The target is a Roadblock/LAMTOR2 domain-containing protein from an Acidobacteriota bacterium.

Target sequence: MLDGVEGAVGVGFVDREGETIQLEGQLEDYSHRVHLAYQGILVQNLRQIHQKDSFSWLISVHQRLTVVVKPLKNAYFLVLTLEHRKDLHKALMQLEDAAQELNQEL

Starting nanobody, numbered sequentially along the chain: QVQLVESGGGLVQAGGSLRLSCAASGITDNSYSLAWYRQDPGKQRALVARIFGKRITKYDDSVKGRFTISRDNAKNTVHLQMNSLKPEDTAVYYCNARDNYTYPDYWGQGTQVTVSS

Predicted complex (target, then binder):
Amino acid sequence: MLDGVEGAVGVGFVDREGETIQLEGQLEDYSHRVHLAYQGILVQNLRQIHQKDSFSWLISVHQRLTVVVKPLKNAYFLVLTLEHRKDLHKALMQLEDAAQELNQEL
Amino acid sequence: QVQLVESGGGLVQAGGSLRLSCAASGITDNSYSLAWYRQDPGKQRALVARIFGKRITKYDDSVKGRFTISRDNAKNTVHLQMNSLKPEDTAVYYCNARDNYTYPDYWGQGTQVTVSS
Repeated sequence: MLDGVEGAVGVGFVDREGETIQLEGQLEDYSHRVHLAYQGILVQNLRQIHQKDSFSWLISVHQRLTVVVKPLKNAYFLVLTLEHRKDLHKALMQLEDAAQELNQEL
Repeated sequence: QVQLVESGGGLVQAGGSLRLSCAASGITDNSYSLAWYRQDPGKQRALVARIFGKRITKYDDSVKGRFTISRDNAKNTVHLQMNSLKPEDTAVYYCNARDNYTYPDYWGQGTQVTVSS
């Protein structure tokens, strides 16, 4: 499922506390810290926003990385980190496919 | 009202197997993840294994390859198959049910597992 997002620095499937359930990718020191920040308190806070008014994607563009948060069924989340040189459109399509597969299991 | 009742604990020799079961009444769908935790004397409960939805699982590294968590959605039960048991697996094991929308989690009363050397 997460293996289907080619070119991602990291793709994480996280629970209500931002704890990693599954993680794929090769996270180096900087990208790892950005990814963990989104998994931690920020993903938990986005859960509360999503419960009030659901969103399909959140995209945050940083100096070196783009981060995408994708809500899943039952208040789970996917967190994608992608370097700017990679094809964002292709990664989003693959992330949507991964989300659909996970939602069938959830 | 969610209620969790564990069974299957006991005394077993090292290298043996046990199967823990937990009846999770009051759960009607896959919105709850189900888990087994262990507690050593004087320590906090630690995750052993959790199953999310139908088949997505997470294991503590110390039990990977030896323990298998599974759920029977028709019976609302979760099982922990414990193979190749070691004396360090001795602990009280608790069933846990977690819903991402609400707190607190639900817990069983625990079942003792004792592995003799």

All structures and binding effects here are computed rather than measured, so they may be mistaken.

## Trial 1: G53Y and D99M

The swaps G53Y in CDR2 and D99M in CDR3 are expected to reduce affinity. Tyr53 leans on the target's Glu105 and hydrogen-bonds to it, but the binder's Arg55 loses its salt bridge to that glutamate. Met99 also gives up the backbone hydrogen bond that Asp99 makes to target Arg16. Either loss could outweigh the new contact, and the starting design remains the baseline.

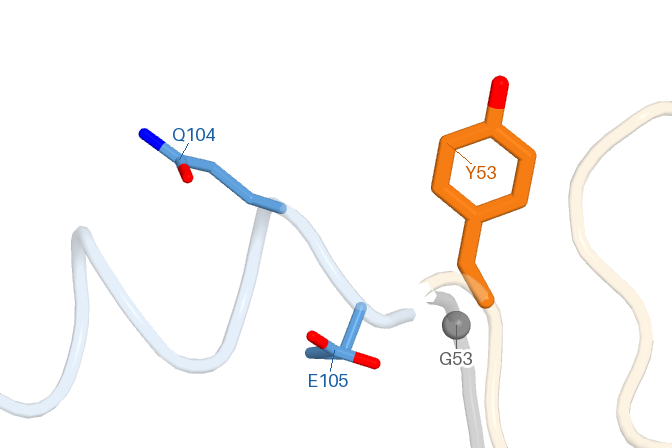
G53Y beside target Gln104 and Glu105, with the old binder laid onto the new pose, the old residue gray, the new one orange and the target blue. In every panel, a dashed line is a polar contact in that particular model; the text goes by what most predictions agree on, which may be fewer bonds.

## Trial 2: K58N and Y101V

With K58N in CDR2 and Y101V in CDR3, the modelled interaction gets stronger. Lys58 hydrogen-bonds to the target backbone at Thr20, whereas the shorter Asn58 does so at Ile21. Val101 keeps the tyrosine's contact with target Asn74, drops Ala75 and adds a backbone hydrogen bond to Arg16. Next door, binder Asn100 gains contacts with target Asp15 and Arg16, suggesting that a smaller neighbour lets the loop settle closer. Both swaps enter the baseline.

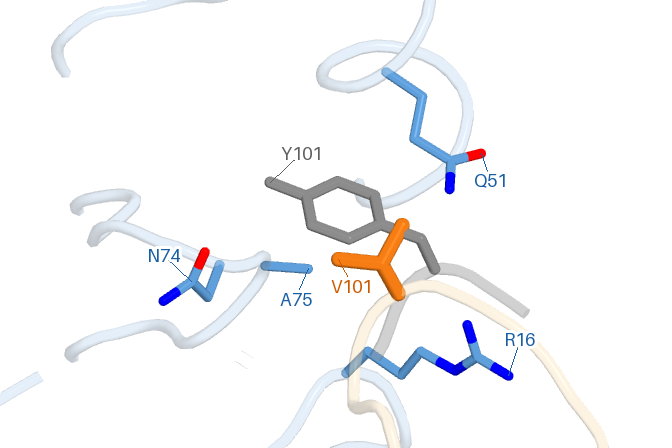
Y101V among target Arg16, Gln51, Asn74 and Ala75.

## Trial 3: N30K and T102I

N30K in CDR1 and T102I in CDR3 are predicted to be tolerated, without a clear gain. Asn30 only grazes the target, and Lys30 finds no lasting partner, while position 102 brushes target Arg16 either way. These peripheral sites seem to offer the new side chains little to grip. Despite added backbone hydrogen bonding between CDR2 and target Glu105, neither swap is kept.

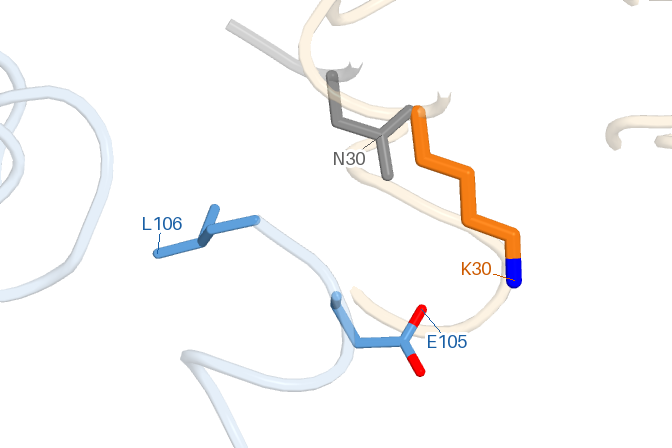
N30K near target Glu105 and Leu106.

## Trial 4: S33R and Y103F

Pairing S33R in CDR1 with Y103F in CDR3 leaves expected affinity about the same, so the baseline stands. Arg33, like the serine, hardly reaches target Tyr76. Phe103 still rests against target Arg16 but, lacking the hydroxyl, loses the hydrogen bonds to Arg16 and Glu17. Those bonds may be worth little, or a new one from binder Arg50 to the target's Thr20 backbone may compensate.

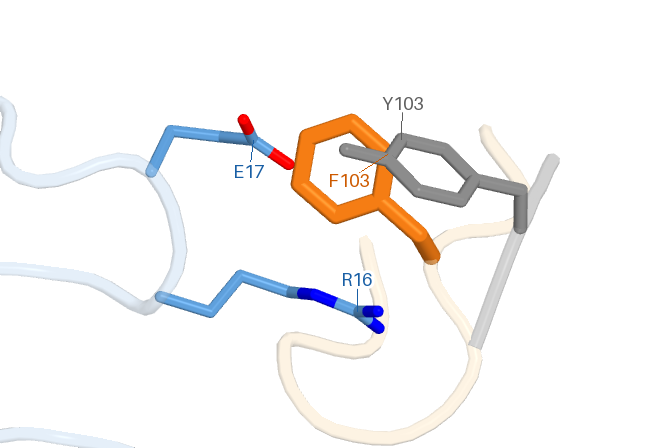
Y103F beside target Arg16 and Glu17.

## Trial 5: K54Y and I56F

The CDR2 swaps K54Y and I56F weaken the modelled interaction and are dropped. Ile56 sits against target Phe13 and Glu105, and the larger Phe56 also reaches Met1, Ile21, Gln22 and Leu102. However, Tyr54 loses the lysine's backbone pairing with Glu105, and binder Asn58 loses its bond to Ile21. The added bulk may displace the loop, so that it touches more of the target while fitting less well.

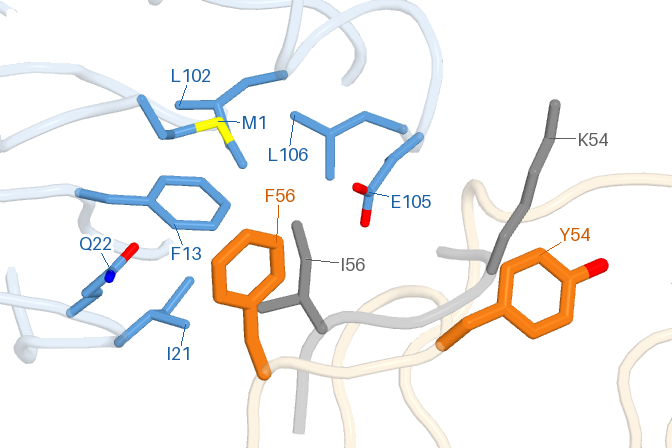
I56F and K54Y with target residues including Phe13, Ile21, Leu102 and Glu105.

## Trial 6: F52M and R55N

Together, F52M and R55N in CDR2 are predicted to be damaging. Met52 keeps the phenylalanine's contacts with target Ile21 and Tyr76, but the short, neutral Asn55 cannot replace the salt bridge to target Glu105. Binder Asn58 and Tyr103 also lose hydrogen bonds, although Arg98 gains a salt bridge to target Asp15. The missing charge at 55 is a plausible cause, as is the missing ring at 52. The baseline is unchanged.

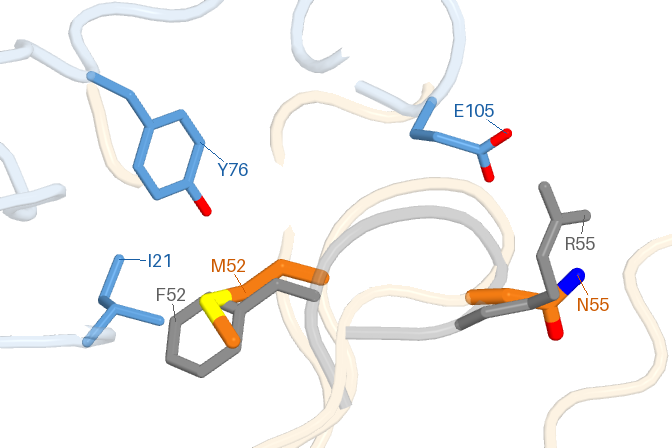
F52M and R55N with target Ile21, Tyr76 and Glu105.

## Trial 7: F52Y and N100P

Combining F52Y with N100P is expected to reduce affinity sharply, and the pair is discarded. Tyr52 keeps the same partners as phenylalanine, so suspicion falls on CDR3. There Asn100 nestles against target Asp15, Arg16 and Tyr76 and hydrogen-bonds to the backbone of Arg16, Asn74 and Ala75. Pro100 retains only a contact with Asn74. Proline cannot donate hydrogen bonds and restricts the backbone, which probably makes it a poor fit here.

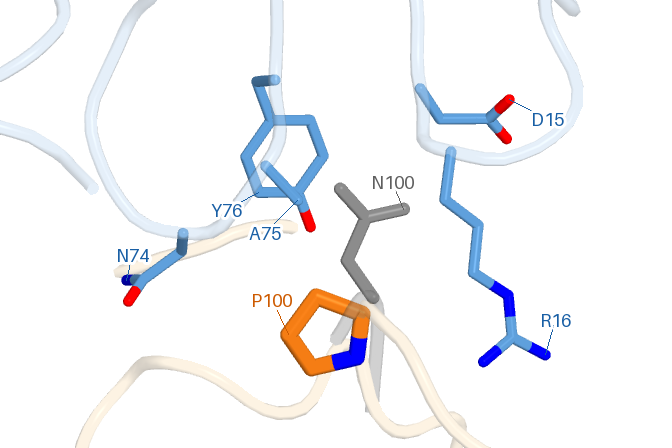
N100P among target Asp15, Arg16, Asn74, Ala75 and Tyr76.

## Trial 8: I56A and T102I

After I56A and T102I, the modelled interaction is weaker, and the baseline holds. Each new residue makes a backbone hydrogen bond, Ala56 to target Glu105 and Ile102 to target Arg16. Yet alanine loses the isoleucine's packing against target Phe13 and Glu105, and binder Asn58 and Tyr103 shed hydrogen bonds. Since T102I appears in the tolerated pair of trial 3, trimming position 56 is the likelier cause.

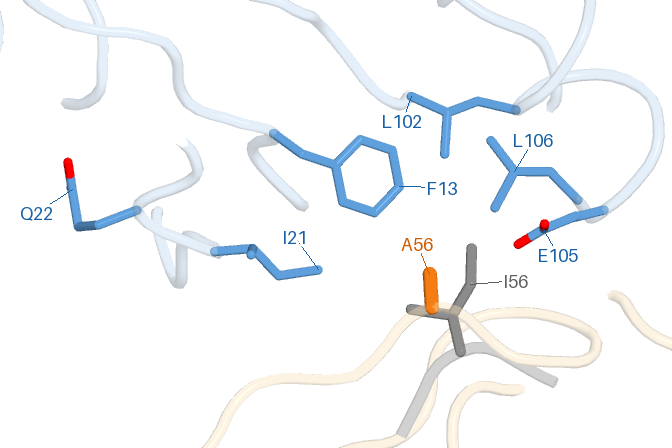
I56A facing target residues including Phe13, Ile21 and Glu105.

## Trial 9: I56T and Y103D

Expected affinity hardly moves is not something the chemistry of I56T and Y103D would suggest, yet the pair is predicted to be tolerated. Thr56 loses target Phe13 but stays against Glu105 and hydrogen-bonds to it. Asp103 exchanges the tyrosine's packing and hydrogen bonds for a salt bridge with target Arg16. The polar gains appear to balance the losses, and neither swap is carried forward.

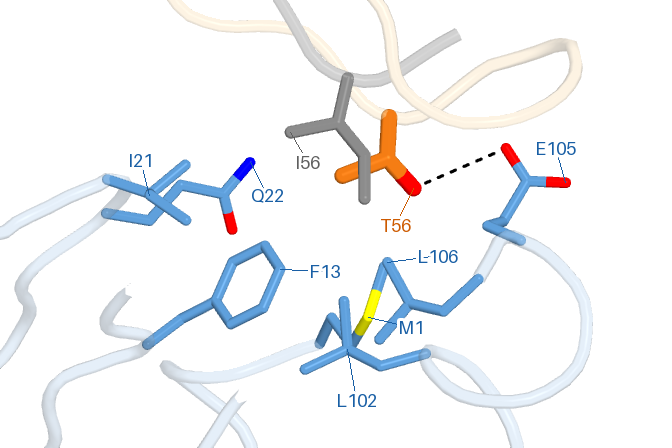
I56T with target residues including Phe13, Leu102 and Glu105.

## Trial 10: S31L and Y103F

S31L in CDR1, together with Y103F, is predicted to be severely damaging and is set aside. The variant has no reliable binding pose, so its contacts cannot explain the result. Because Y103F is part of the tolerated pair in trial 4, S31L is the stronger suspect. Ser31 lies just beside target Asn74, where a bulky hydrophobic group may not fit.

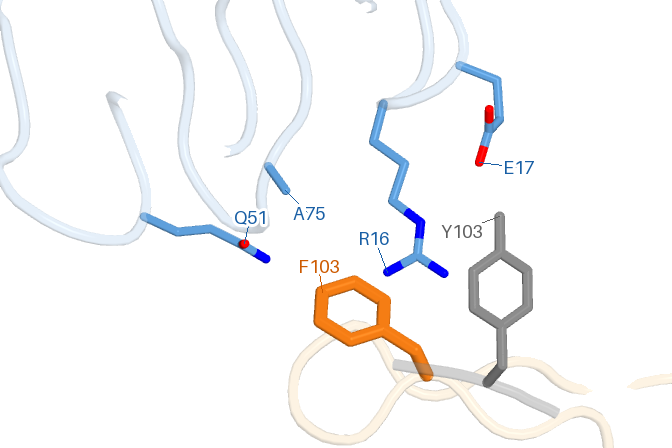
Y103F near target Arg16 and Glu17, with the variant laid onto the earlier design's pose.

## Trial 11: N30S and F52Y

N30S and F52Y are expected to enhance affinity, and both join the baseline. Ser30 stays at the fringe, near target Asn74 and Leu106, while Tyr52 lies against target Ile21 and Tyr76 just as phenylalanine does. Binder Asn58 even loses its hydrogen bond to Ile21, so the contacts do not account for the gain. The result does support proline as the main problem in trial 7.

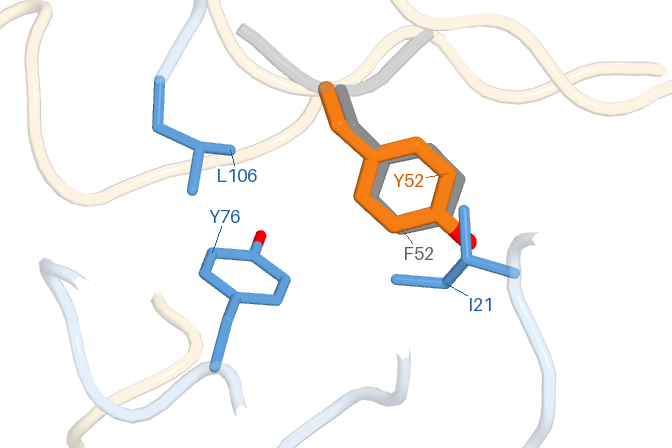
F52Y beside target Ile21, Tyr76 and Leu106.

## Trial 12: Y52F and D99A

The reversal Y52F, made alongside D99A, gives a weaker modelled interaction. Phe52 keeps target Ile21 and Tyr76 and adds Leu106. Ala99 loses the backbone hydrogen bond to target Arg16, as Met99 does in trial 1, and binder Lys54 lets go of target Gln104. Aspartate may help shape CDR3, but its effect cannot be separated from that of the hydroxyl at 52. Both residues stay as they are.

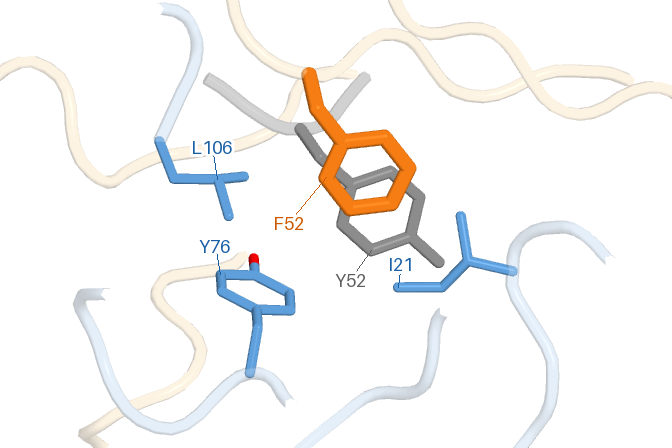
Y52F with target Ile21, Tyr76 and Leu106.

## Trial 13: D29S and Y103G

D29S in CDR1 and Y103G in CDR3 are predicted to be advantageous. Position 29 has no stable target contact before or after, and Gly103 gives up the tyrosine's hold on target Arg16 and Glu17. Elsewhere, binder Asn58 regains target Ile21, and Asn100 gains a backbone hydrogen bond to Arg16 as Asp99 loses its own. Binder Arg98 also no longer sits close to the like-charged Arg16. Glycine may let the loop relax and ease that repulsion, though D29S could contribute too. The baseline takes both swaps.

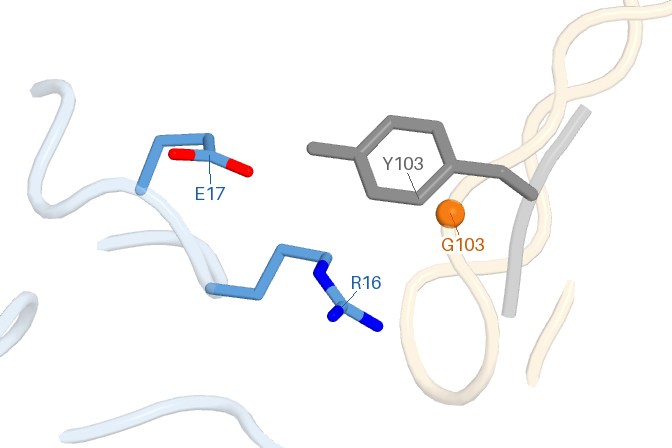
Y103G near target Arg16 and Glu17.

## Trial 14: Y52F and G103Q

Introducing Y52F with G103Q is expected to reduce affinity, so neither is adopted. Unlike glycine, Gln103 lies against target Arg16 and hydrogen-bonds to Glu17. Phe52 keeps the tyrosine's partners, but binder Asn58 loses both its packing and its hydrogen bond with target Ile21. New contacts at 103 apparently do not repay what is lost in CDR2.

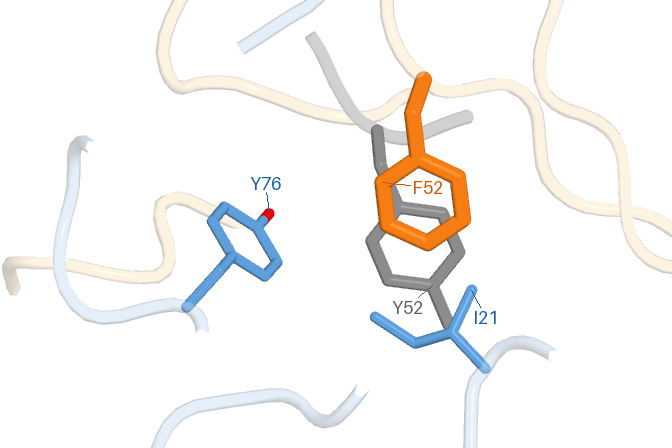
Y52F against target Ile21 and Tyr76.

## Trial 15: Y52F and V101Y

Y52F and V101Y restore two starting residues, and the modelled interaction gets weaker. Phe52 still meets target Ile21 and Tyr76, while Tyr101 keeps the valine's contacts with target Arg16 and Asn74 and adds Ala75. With nothing visibly lost, the contacts leave the decline unexplained. Tyr52 and Val101 remain in the baseline.

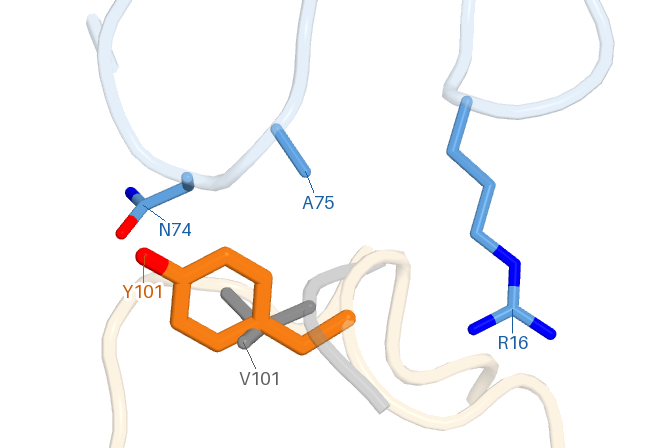
V101Y beside target Arg16, Asn74 and Ala75.

## Trial 16: S30V and G103L

With S30V and G103L, predicted affinity falls steeply, and the baseline is retained. Val30 only skims target Leu106 and Leu103 only skims target Arg16, so neither hydrophobic group gains much packing. Meanwhile, binder Lys54 loses its hydrogen bonds to target Gln104 and Glu105, and Asn58 loses its bond to Ile21. Changes at the edge may be shifting how the whole binder sits.

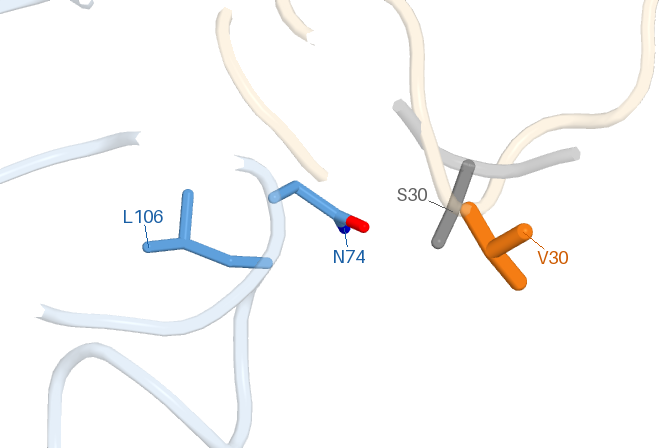
S30V near target Asn74 and Leu106.

## Trial 17: Y52F and D99E

The pair Y52F and D99E is predicted to be highly damaging and is not kept. No dependable pose emerges, leaving no contacts to compare. Phe52 is compatible with a defined pose in many other designs, which points toward Glu99. Although Asp99 no longer holds the target steadily, even a slightly longer acid might disturb the shape of CDR3.

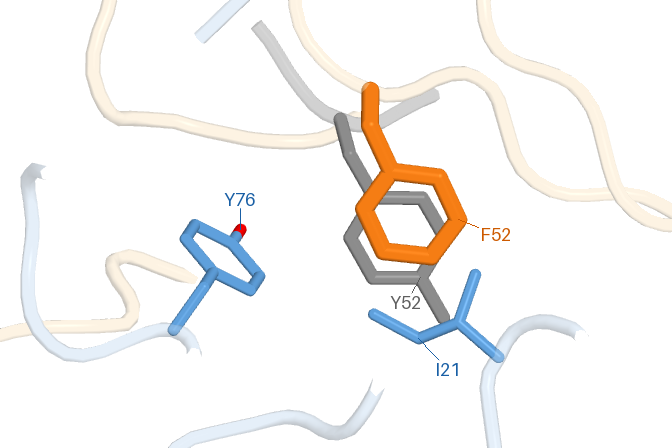
Y52F shown with target Ile21 and Tyr76.

## The resulting design

The best design is that of trial 13, carrying D29S, N30S, F52Y, K58N, Y101V and Y103G. Its modelled interaction is far stronger than the starting nanobody's, and its interface is predicted with confidence.

Final sequence: QVQLVESGGGLVQAGGSLRLSCAASGITSSSYSLAWYRQDPGKQRALVARIYGKRITNYDDSVKGRFTISRDNAKNTVHLQMNSLKPEDTAVYYCNARDNVTGPDYWGQGTQVTVSS

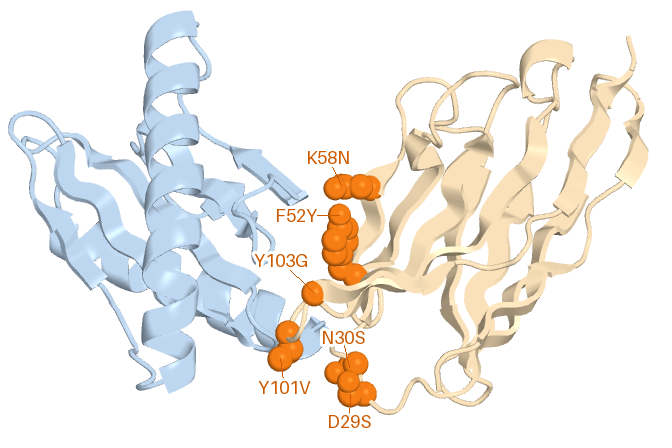
The final complex, with the target pale blue, the binder pale orange and the side chains that differ from the start as orange spheres.

## What this target wants

The predictions favor an interface carried by CDR2 and CDR3, though paired swaps make each individual preference an inference. In CDR2, they favor an aromatic ring at 52, preferably tyrosine, against target Ile21 and Tyr76, and a medium, branched side chain at 56 beside target Phe13 and Glu105. The binder's Lys54 backbone and positively charged Arg55 hold Glu105, while its Asn58 offers a short amide to the Ile21 backbone.

In CDR3, they favor Asn100 for its hydrogen bonds to the target backbone, flanked by Asp99 and a compact Val101. Position 103 needs no side chain, and small polar serines suit 29 to 31 in CDR1. The changes to avoid are proline at 100, replacing Asp99, removing the charge at 55, alanine or phenylalanine at 56, and hydrophobic groups at 30 and 31.